The target was a DUF5753 domain-containing protein from the Terrabacteria group, and the sequence shown may cover only one domain.

Target sequence: MTETMSGTTERTTVFKAPRGGVMTEEVGVITGELELLTAAEPDGTLVLRIRYAGAAEWYTVAGGPFRLHDPRDHEVLHEVLVSLLHRPQP

Starting minibinder, 91 residues: SLKEFLKNQVIKFAENVLKEVYRELGLKSGEELDLTDPKTKKYAKEATRKEKKKLAQIKNKRIRHWAKIASEVLLNQFLKGGKIIAHFPNQ

Predicted starting complex, target first:
């Protein structure tokens, strides 16, 4: 967990994308070894970004933006999202 | 555990939407689903409304909100794609 001076909390996890990959807003589906970043801003905004592991460029996970009711839920939600993206439906 | 329960509810949500779309289109498990087809989008939206009503019955407000966020992420992965192939258990 990484916290910024403004109180934004970031979490990142590297995972191997399943068959079918992960849909992004910018470039469509990406596959392979990916890194999910979730950032919870102080106003409750939850931003989901994803990239190829080791790359510099981040993409936007399709379906955002979202809001957290409680910043303490960020960790659990991040872990659930990783699990779901690791095991999407094909 | 609570995390596993939530994960299973979200996965079930996505599975039920896809199963309903496959059924409405007359597709069998393993056949290609074209997510850009307007009929597919229509059936997916209808199935999504039905499944979201089930999620709204979760009594805990924080868990309901978690489930909503996770379900929308997963469903948008399905709805914004081009073509997919889904395999369902025969049970």
């Amino acid at each position: 967990m990484t916290e910024t001076m403004s109180g934004t909390t970031e979490r990142t996890t590297v995972f191997k994308a399943p068959r079918g990959g992960v849909m992004t807003e910018e470039v469509g589906v990406i596959t392979g070894e990916l890194e999910l970043l979730t950032a919870a801003e102080p106003d409750g905004t939850l931003v989901l970004r994803i990239r190829y592991a080791g790359a510099a460029e981040w993409y936007t996970v399709a379906g955002g933006p979202f809001r957290l009711h409680d910043p303490r839920d960020h960790e659990v939600l991040h872990e659930v999202l990783v699990s779901l993206l690791h095991r999407p439906q094909p | 555990s609570l995390k596993e329960f939530l994960k299973n509810q979200v996965i079930k949500f996505a599975e039920n939407v896809l199963k309903e779309v496959y059924r409405e289109l007359g597709l069998k498990s393993g056949e290609e689903l074209d997510l850009t087809d307007p009929k597919t989008k229509k059936y997916a939206k209808e199935a999504t409304r039905k499944e979201k009503k089930k999620l709204a019955q979760i009594k805990n407000k924080r868990i309901r909100h978690w489930a909503k966020i996770a379900s929308e992420v997963l469903l948008n992965q399905f709805l914004k794609g081009g073509k997919i192939i889904a395999h369902f258990p025969n049970q």

The site comprised a largely hydrophobic target helix, from D73 to L85, together with nearby strand residues and the loops around M23, F66 and P90. The binder met it mainly through helices 1 and 3. Every structure and outcome described here was computed, not measured experimentally. Each step modified the current lead, initially the starting design, and substitutions always refer to the binder.

## Step 1: W66H+F78D+K80M

With W66H+F78D+K80M, predicted binding was essentially unchanged, so the starting design remained the current lead. Histidine kept the hydrogen bond to target D73 but lost contact with target V76. Aspartate formed a salt bridge with target R87, while methionine gave up one with target E25. Gains and losses may have cancelled.

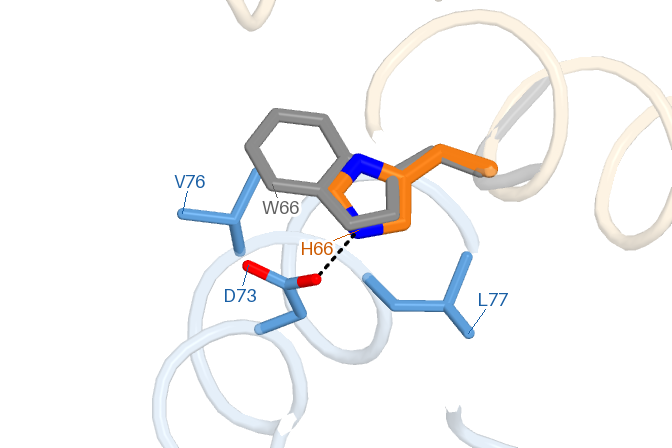
W66H is shown with the old side chain in gray, the new one in orange, and target D73, V76 and L77 in blue. Each close-up shows one of several predicted models, with close polar atoms joined by dashes; the text counts only contacts that most of the models share.

## Step 2: F78Y+G81R

F78Y+G81R made predicted binding much stronger, and this variant became the current lead. Tyrosine rested against target P90, where phenylalanine had made no lasting contact. In the loop after helix 3, glycine had only grazed target M23; arginine lay against it and hydrogen-bonded to the backbone of target G20 and G21. Arginine's long, donor-rich side chain plausibly suited those backbone carbonyls, although neither substitution was tested alone.

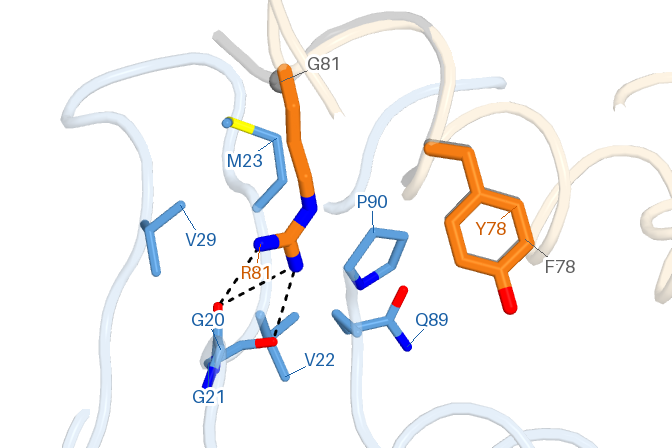
G81R and F78Y are shown with target G20, G21, M23 and P90.

## Step 3: R62H+K80F+R81E

After R62H+K80F+R81E, predicted affinity was far lower, and the variant was dropped. The binder could not be placed reliably, so its new contacts were unknown. Binder R62 had paired with target D70 and D73, and binder R81 had bonded to target backbone. Mostly neutral histidine and acidic glutamate were probably poor replacements for those arginines.

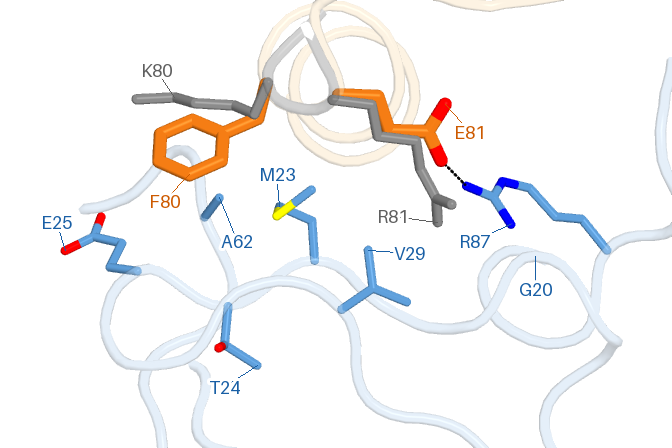
R81E and K80F appear with target G20, M23, E25 and A62.

## Step 4: K3A+V10M+I11L

K3A+V10M+I11L left predicted affinity about level and was not adopted. Alanine removed the salt bridge to target E79, while methionine and leucine both maintained contact with target L84. Binder Y78 gained a hydrogen bond to the backbone of target P88. The salt bridge thus seemed dispensable, or its loss was offset.

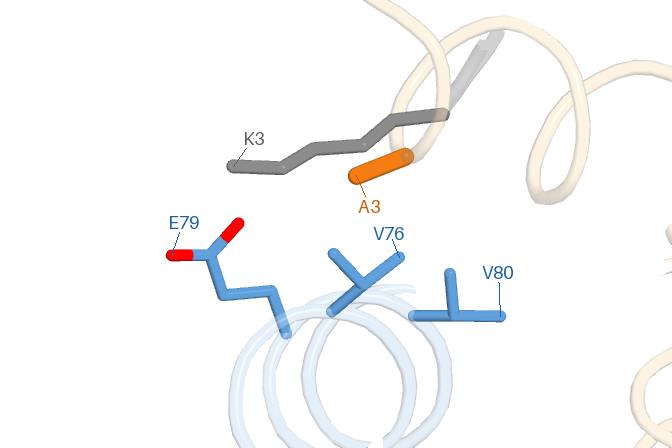
K3A is shown beside target V76, E79 and V80.

## Step 5: I11E+I69Y

With I11E+I69Y, the modelled interface deteriorated, and the current lead stood. Glutamate added a salt bridge to target R87. In helix 3, isoleucine had touched both target F66 and L77, whereas tyrosine touched only F66, and binder E72 lost its contact with that ring. The bulkier side chain may have disturbed local packing.

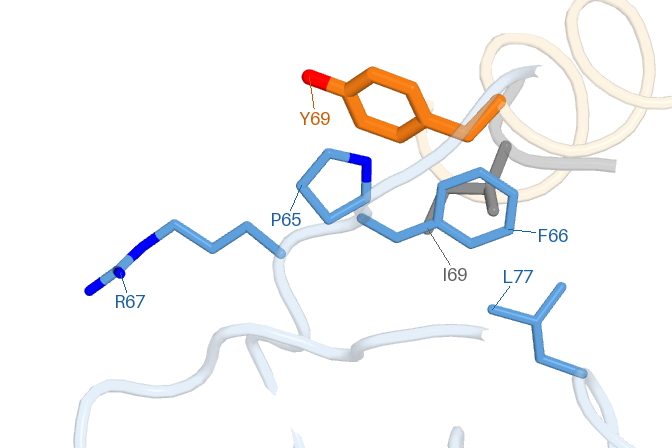
I69Y is drawn with target F66, R67 and L77.

## Step 6: I11T+Q77R

I11T+Q77R gave much weaker predicted binding and was discarded. Binder Q77 had nestled against target M23 and L85, hydrogen-bonding to the M23 backbone. Arginine bonded instead to the backbone of target G21, L85 and R87, while threonine traded packing against target L84 and R87 for a hydrogen bond to the latter. The new polar contacts apparently could not replace the original fit.

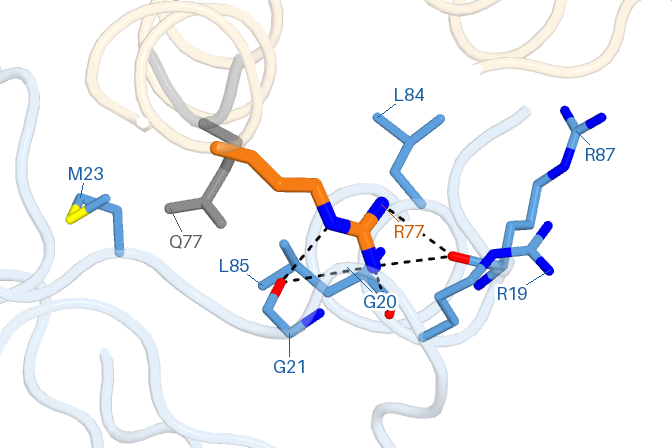
Q77R appears among target G21, M23, L85 and R87.

## Step 7: L6K+K7L+Q77W

Under L6K+K7L+Q77W, the modelled interface deteriorated sharply, and none was kept. The binder docked differently: tryptophan lay against target V76 and E79 rather than M23, and the new leucine met target F66 and L81. Lysine lost the contact that binder L6 had made with target V80. Charge on a hydrophobic face, or bulk at position 77, may have disfavored the original arrangement.

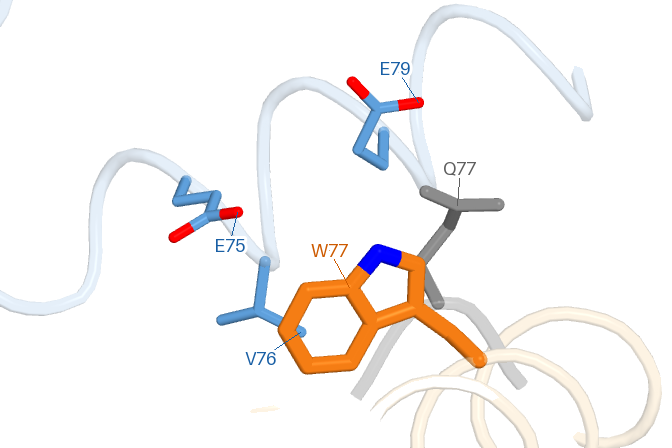
Q77W is shown near target E75, V76 and E79, with the old binder laid onto the new pose.

## Step 8: Q77T+I84W

For Q77T+I84W, predicted affinity was much lower, so the current lead stayed. Threonine only brushed the target's M23 loop and made no hydrogen bond to its backbone, probably because it was too short. Tryptophan gained a contact with target P90, which did not rescue the pair.

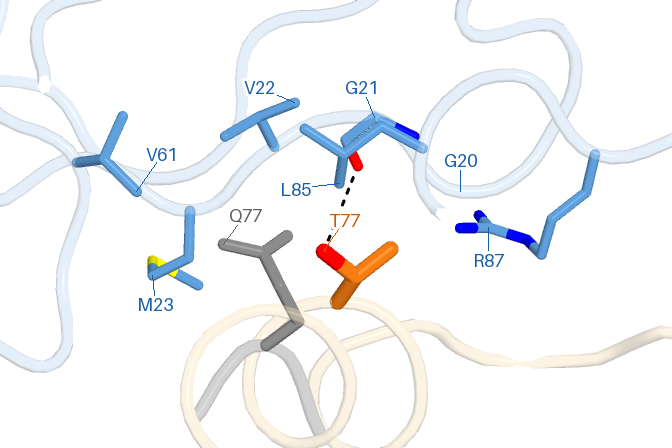
Q77T is drawn with target V22, M23 and L85.

## Step 9: H65T+R81S

H65T+R81S weakened predicted binding and was set aside. Threonine touched target L68 and H69 but lost histidine's hydrogen bond to the backbone of target R67. Serine lost arginine's bonds to target G20 and G21. Both replacements were polar, suggesting that reach mattered as well as hydrogen-bonding ability.

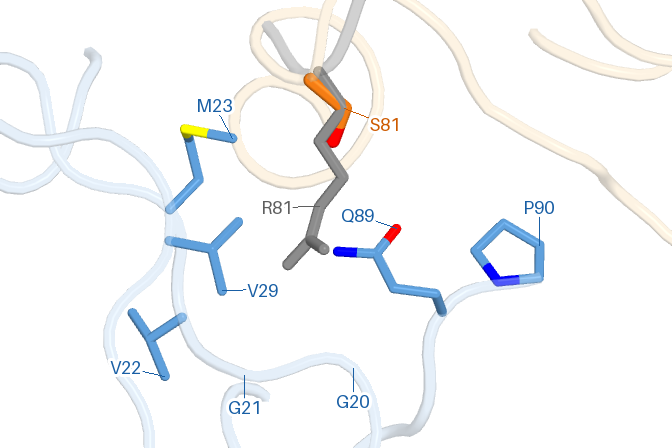
R81S appears with target G20, G21, M23 and Q89.

## Step 10: K3Y+Q77W+Y78Q

With K3Y+Q77W+Y78Q, predicted binding was far weaker, and the variant was rejected. No dependable bound arrangement emerged. The replaced residues had supplied a salt bridge to target E79, a backbone hydrogen bond to target M23 and packing against target P90. Tryptophan at position 77 was again a suspect, though its effect was not isolated.

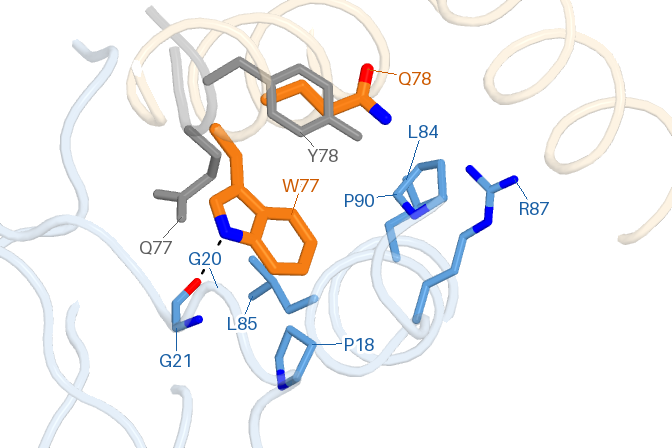
Q77W and Y78Q are shown with target G20, L85, R87 and P90.

## Step 11: W66L+I84L+I85F

W66L+I84L+I85F raised predicted affinity greatly, and all three entered the current lead. At binder position 66, leucine gave up tryptophan's hydrogen bond to target D73 and packed against target L77 in place of V76. Binder I69 also reached target L46. The two loop residues had little or no target contact before or after, so a better hydrophobic fit at position 66 was a plausible but unproven explanation.

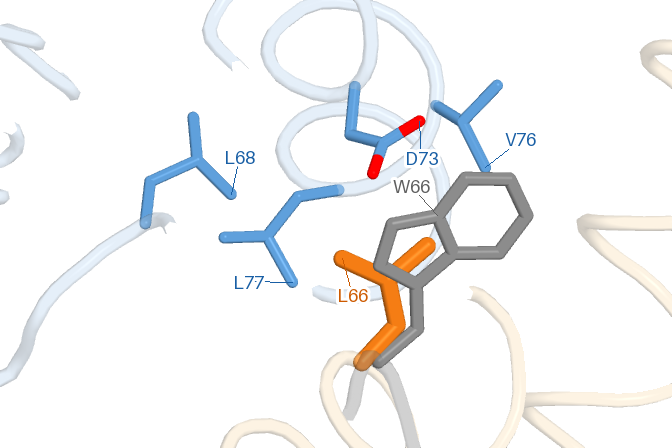
W66L is shown among target L68, D73, V76 and L77.

## Step 12: H65Q

H65Q made no appreciable difference to predicted binding, and histidine was retained. Glutamine still lay against target H69 but lacked the hydrogen bond to the backbone of target R67. That bond therefore seemed inessential, pointing toward R81S as the likelier cause of the decline in step 9.

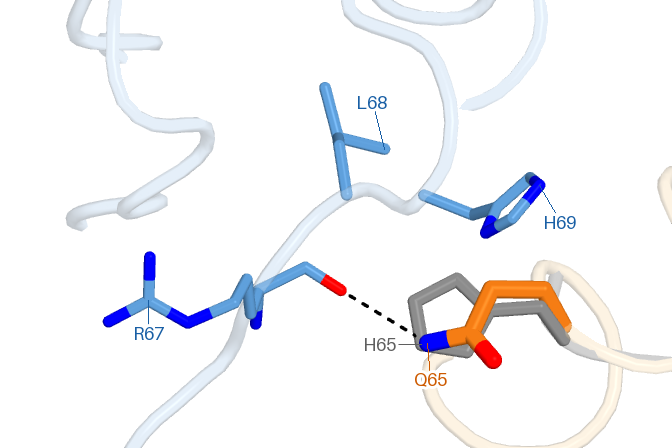
H65Q appears beside target R67, L68 and H69.

## Step 13: P89E

With P89E, the modelled interface improved, and the substitution was carried forward. Neither residue, in the loop near the binder's C-terminus, made a persistent target contact, and binder I69 lost its contact with target L46. The contacts did not explain the gain.

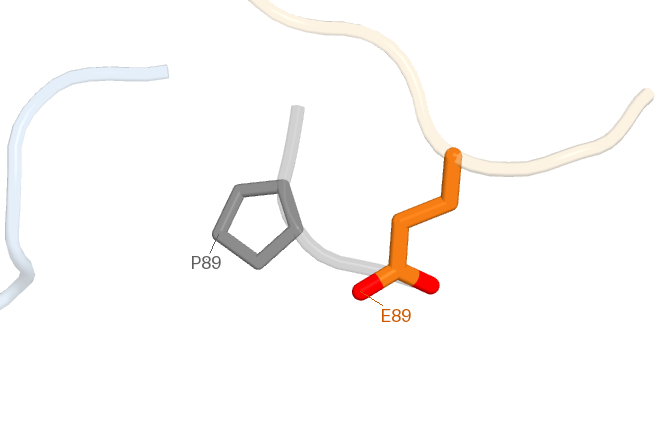
P89E is shown with the old binder laid onto the new pose and no target residue near enough to draw.

## Step 14: A70E+L74F

A70E+L74F lowered predicted affinity steeply and was not kept. Alanine had sat lightly against a hydrophobic patch formed by target L77, V80, L81 and L84, and glutamate now pressed on target V80. Phenylalanine preserved leucine's contact with target L84. Burying a charge without a partner was the likely cost, although the larger ring could have contributed.

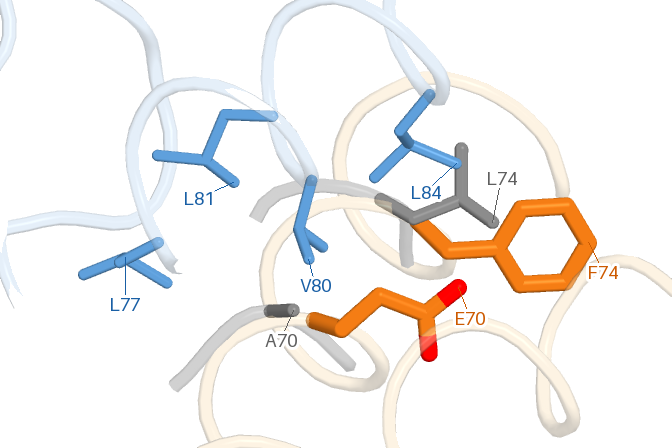
A70E and L74F are drawn with target L77, V80, L81 and L84.

## Step 15: I11H+L18Y+I69Y

After I11H+L18Y+I69Y, predicted binding was weaker, leaving the current lead in place. Histidine kept the contacts with target L84 and R87, but binder position 18 lost target P90. Binder Y69 this time retained target F66 and L77 and added L46 and G63, yet binder E72 and V73 both lost target F66. As in step 5, tyrosine may have crowded its neighbors.

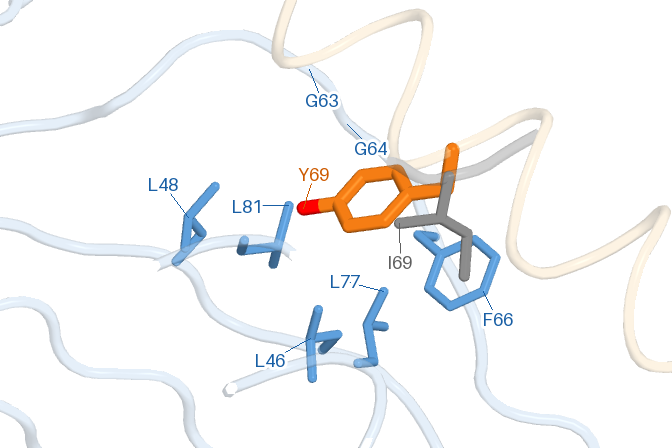
I69Y appears among target L46, G63, F66 and L77.

## Step 16: K7V+R81P+G82P

K7V+R81P+G82P caused the modelled interface to deteriorate severely and was discarded. The binder shifted, with valine settling against target V76 and V80. Neither proline held a target contact, and the hydrogen bonds to target G20 and G21 disappeared. Proline cannot donate such bonds, and two in succession may also have distorted the loop.

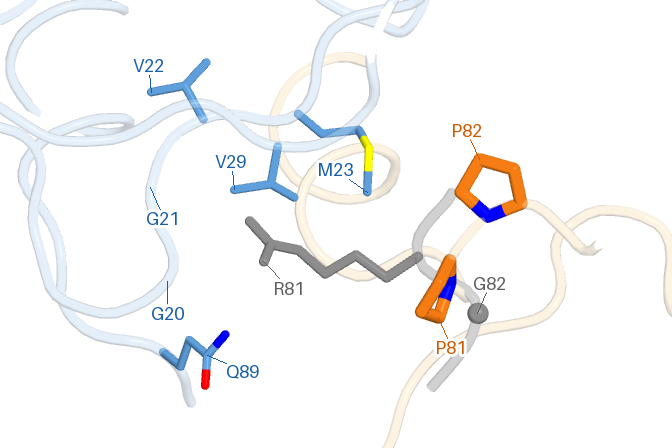
R81P and G82P are shown with target G20, G21 and M23.

## Step 17: L66M+I69V+Y78N

With L66M+I69V+Y78N, predicted affinity was far lower, and the variant was dropped. Methionine kept leucine's contacts and added target V76. However, valine no longer reached target L77, and asparagine lost tyrosine's packing against target P90. The two smaller side chains probably left hydrophobic surface uncovered.

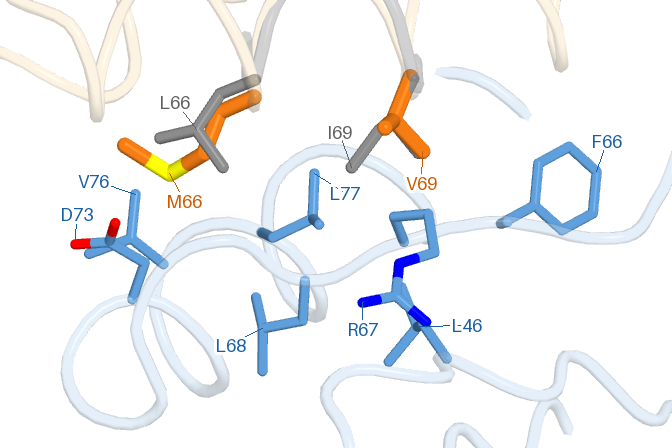
L66M and I69V appear with target F66, D73, V76 and L77.

## The resulting design

The best design came from step 13 and carried F78Y+G81R+W66L+I84L+I85F+P89E. Its predicted binding was much stronger than that of the start, and its interface was modelled with confidence.

Final sequence: SLKEFLKNQVIKFAENVLKEVYRELGLKSGEELDLTDPKTKKYAKEATRKEKKKLAQIKNKRIRHLAKIASEVLLNQYLKRGKLFAHFENQ

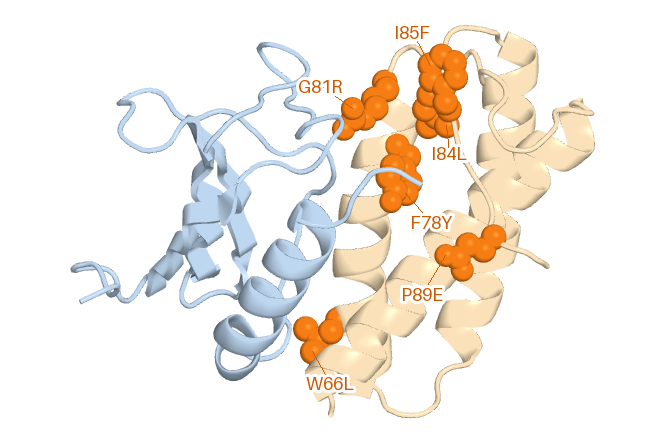
The final complex is shown with the target in pale blue, the binder in pale orange, and side chains that differ from the start as orange spheres.

The predictions favored a hydrophobic binder face, with L66, I69, V73 and L74 covering target F66, L77, L81 and L84, supported by binder L6, V10 and I11. Around it, binder K3, E15 and R62 formed salt bridges with target E79, R87 and D73, respectively. The target's G20 to M23 loop was best served by long hydrogen-bond donors, glutamine at binder position 77 and arginine at 81, and target P90 by tyrosine at 78. Glutamate was preferred to proline at binder position 89, for unclear reasons.

Because most substitutions came in groups, the cautions remained inferences. On the binder, the predictions argued against charge at hydrophobic positions 6 and 70, tyrosine or valine at 69, smaller polar residues at 78, and replacing Q77 or R81.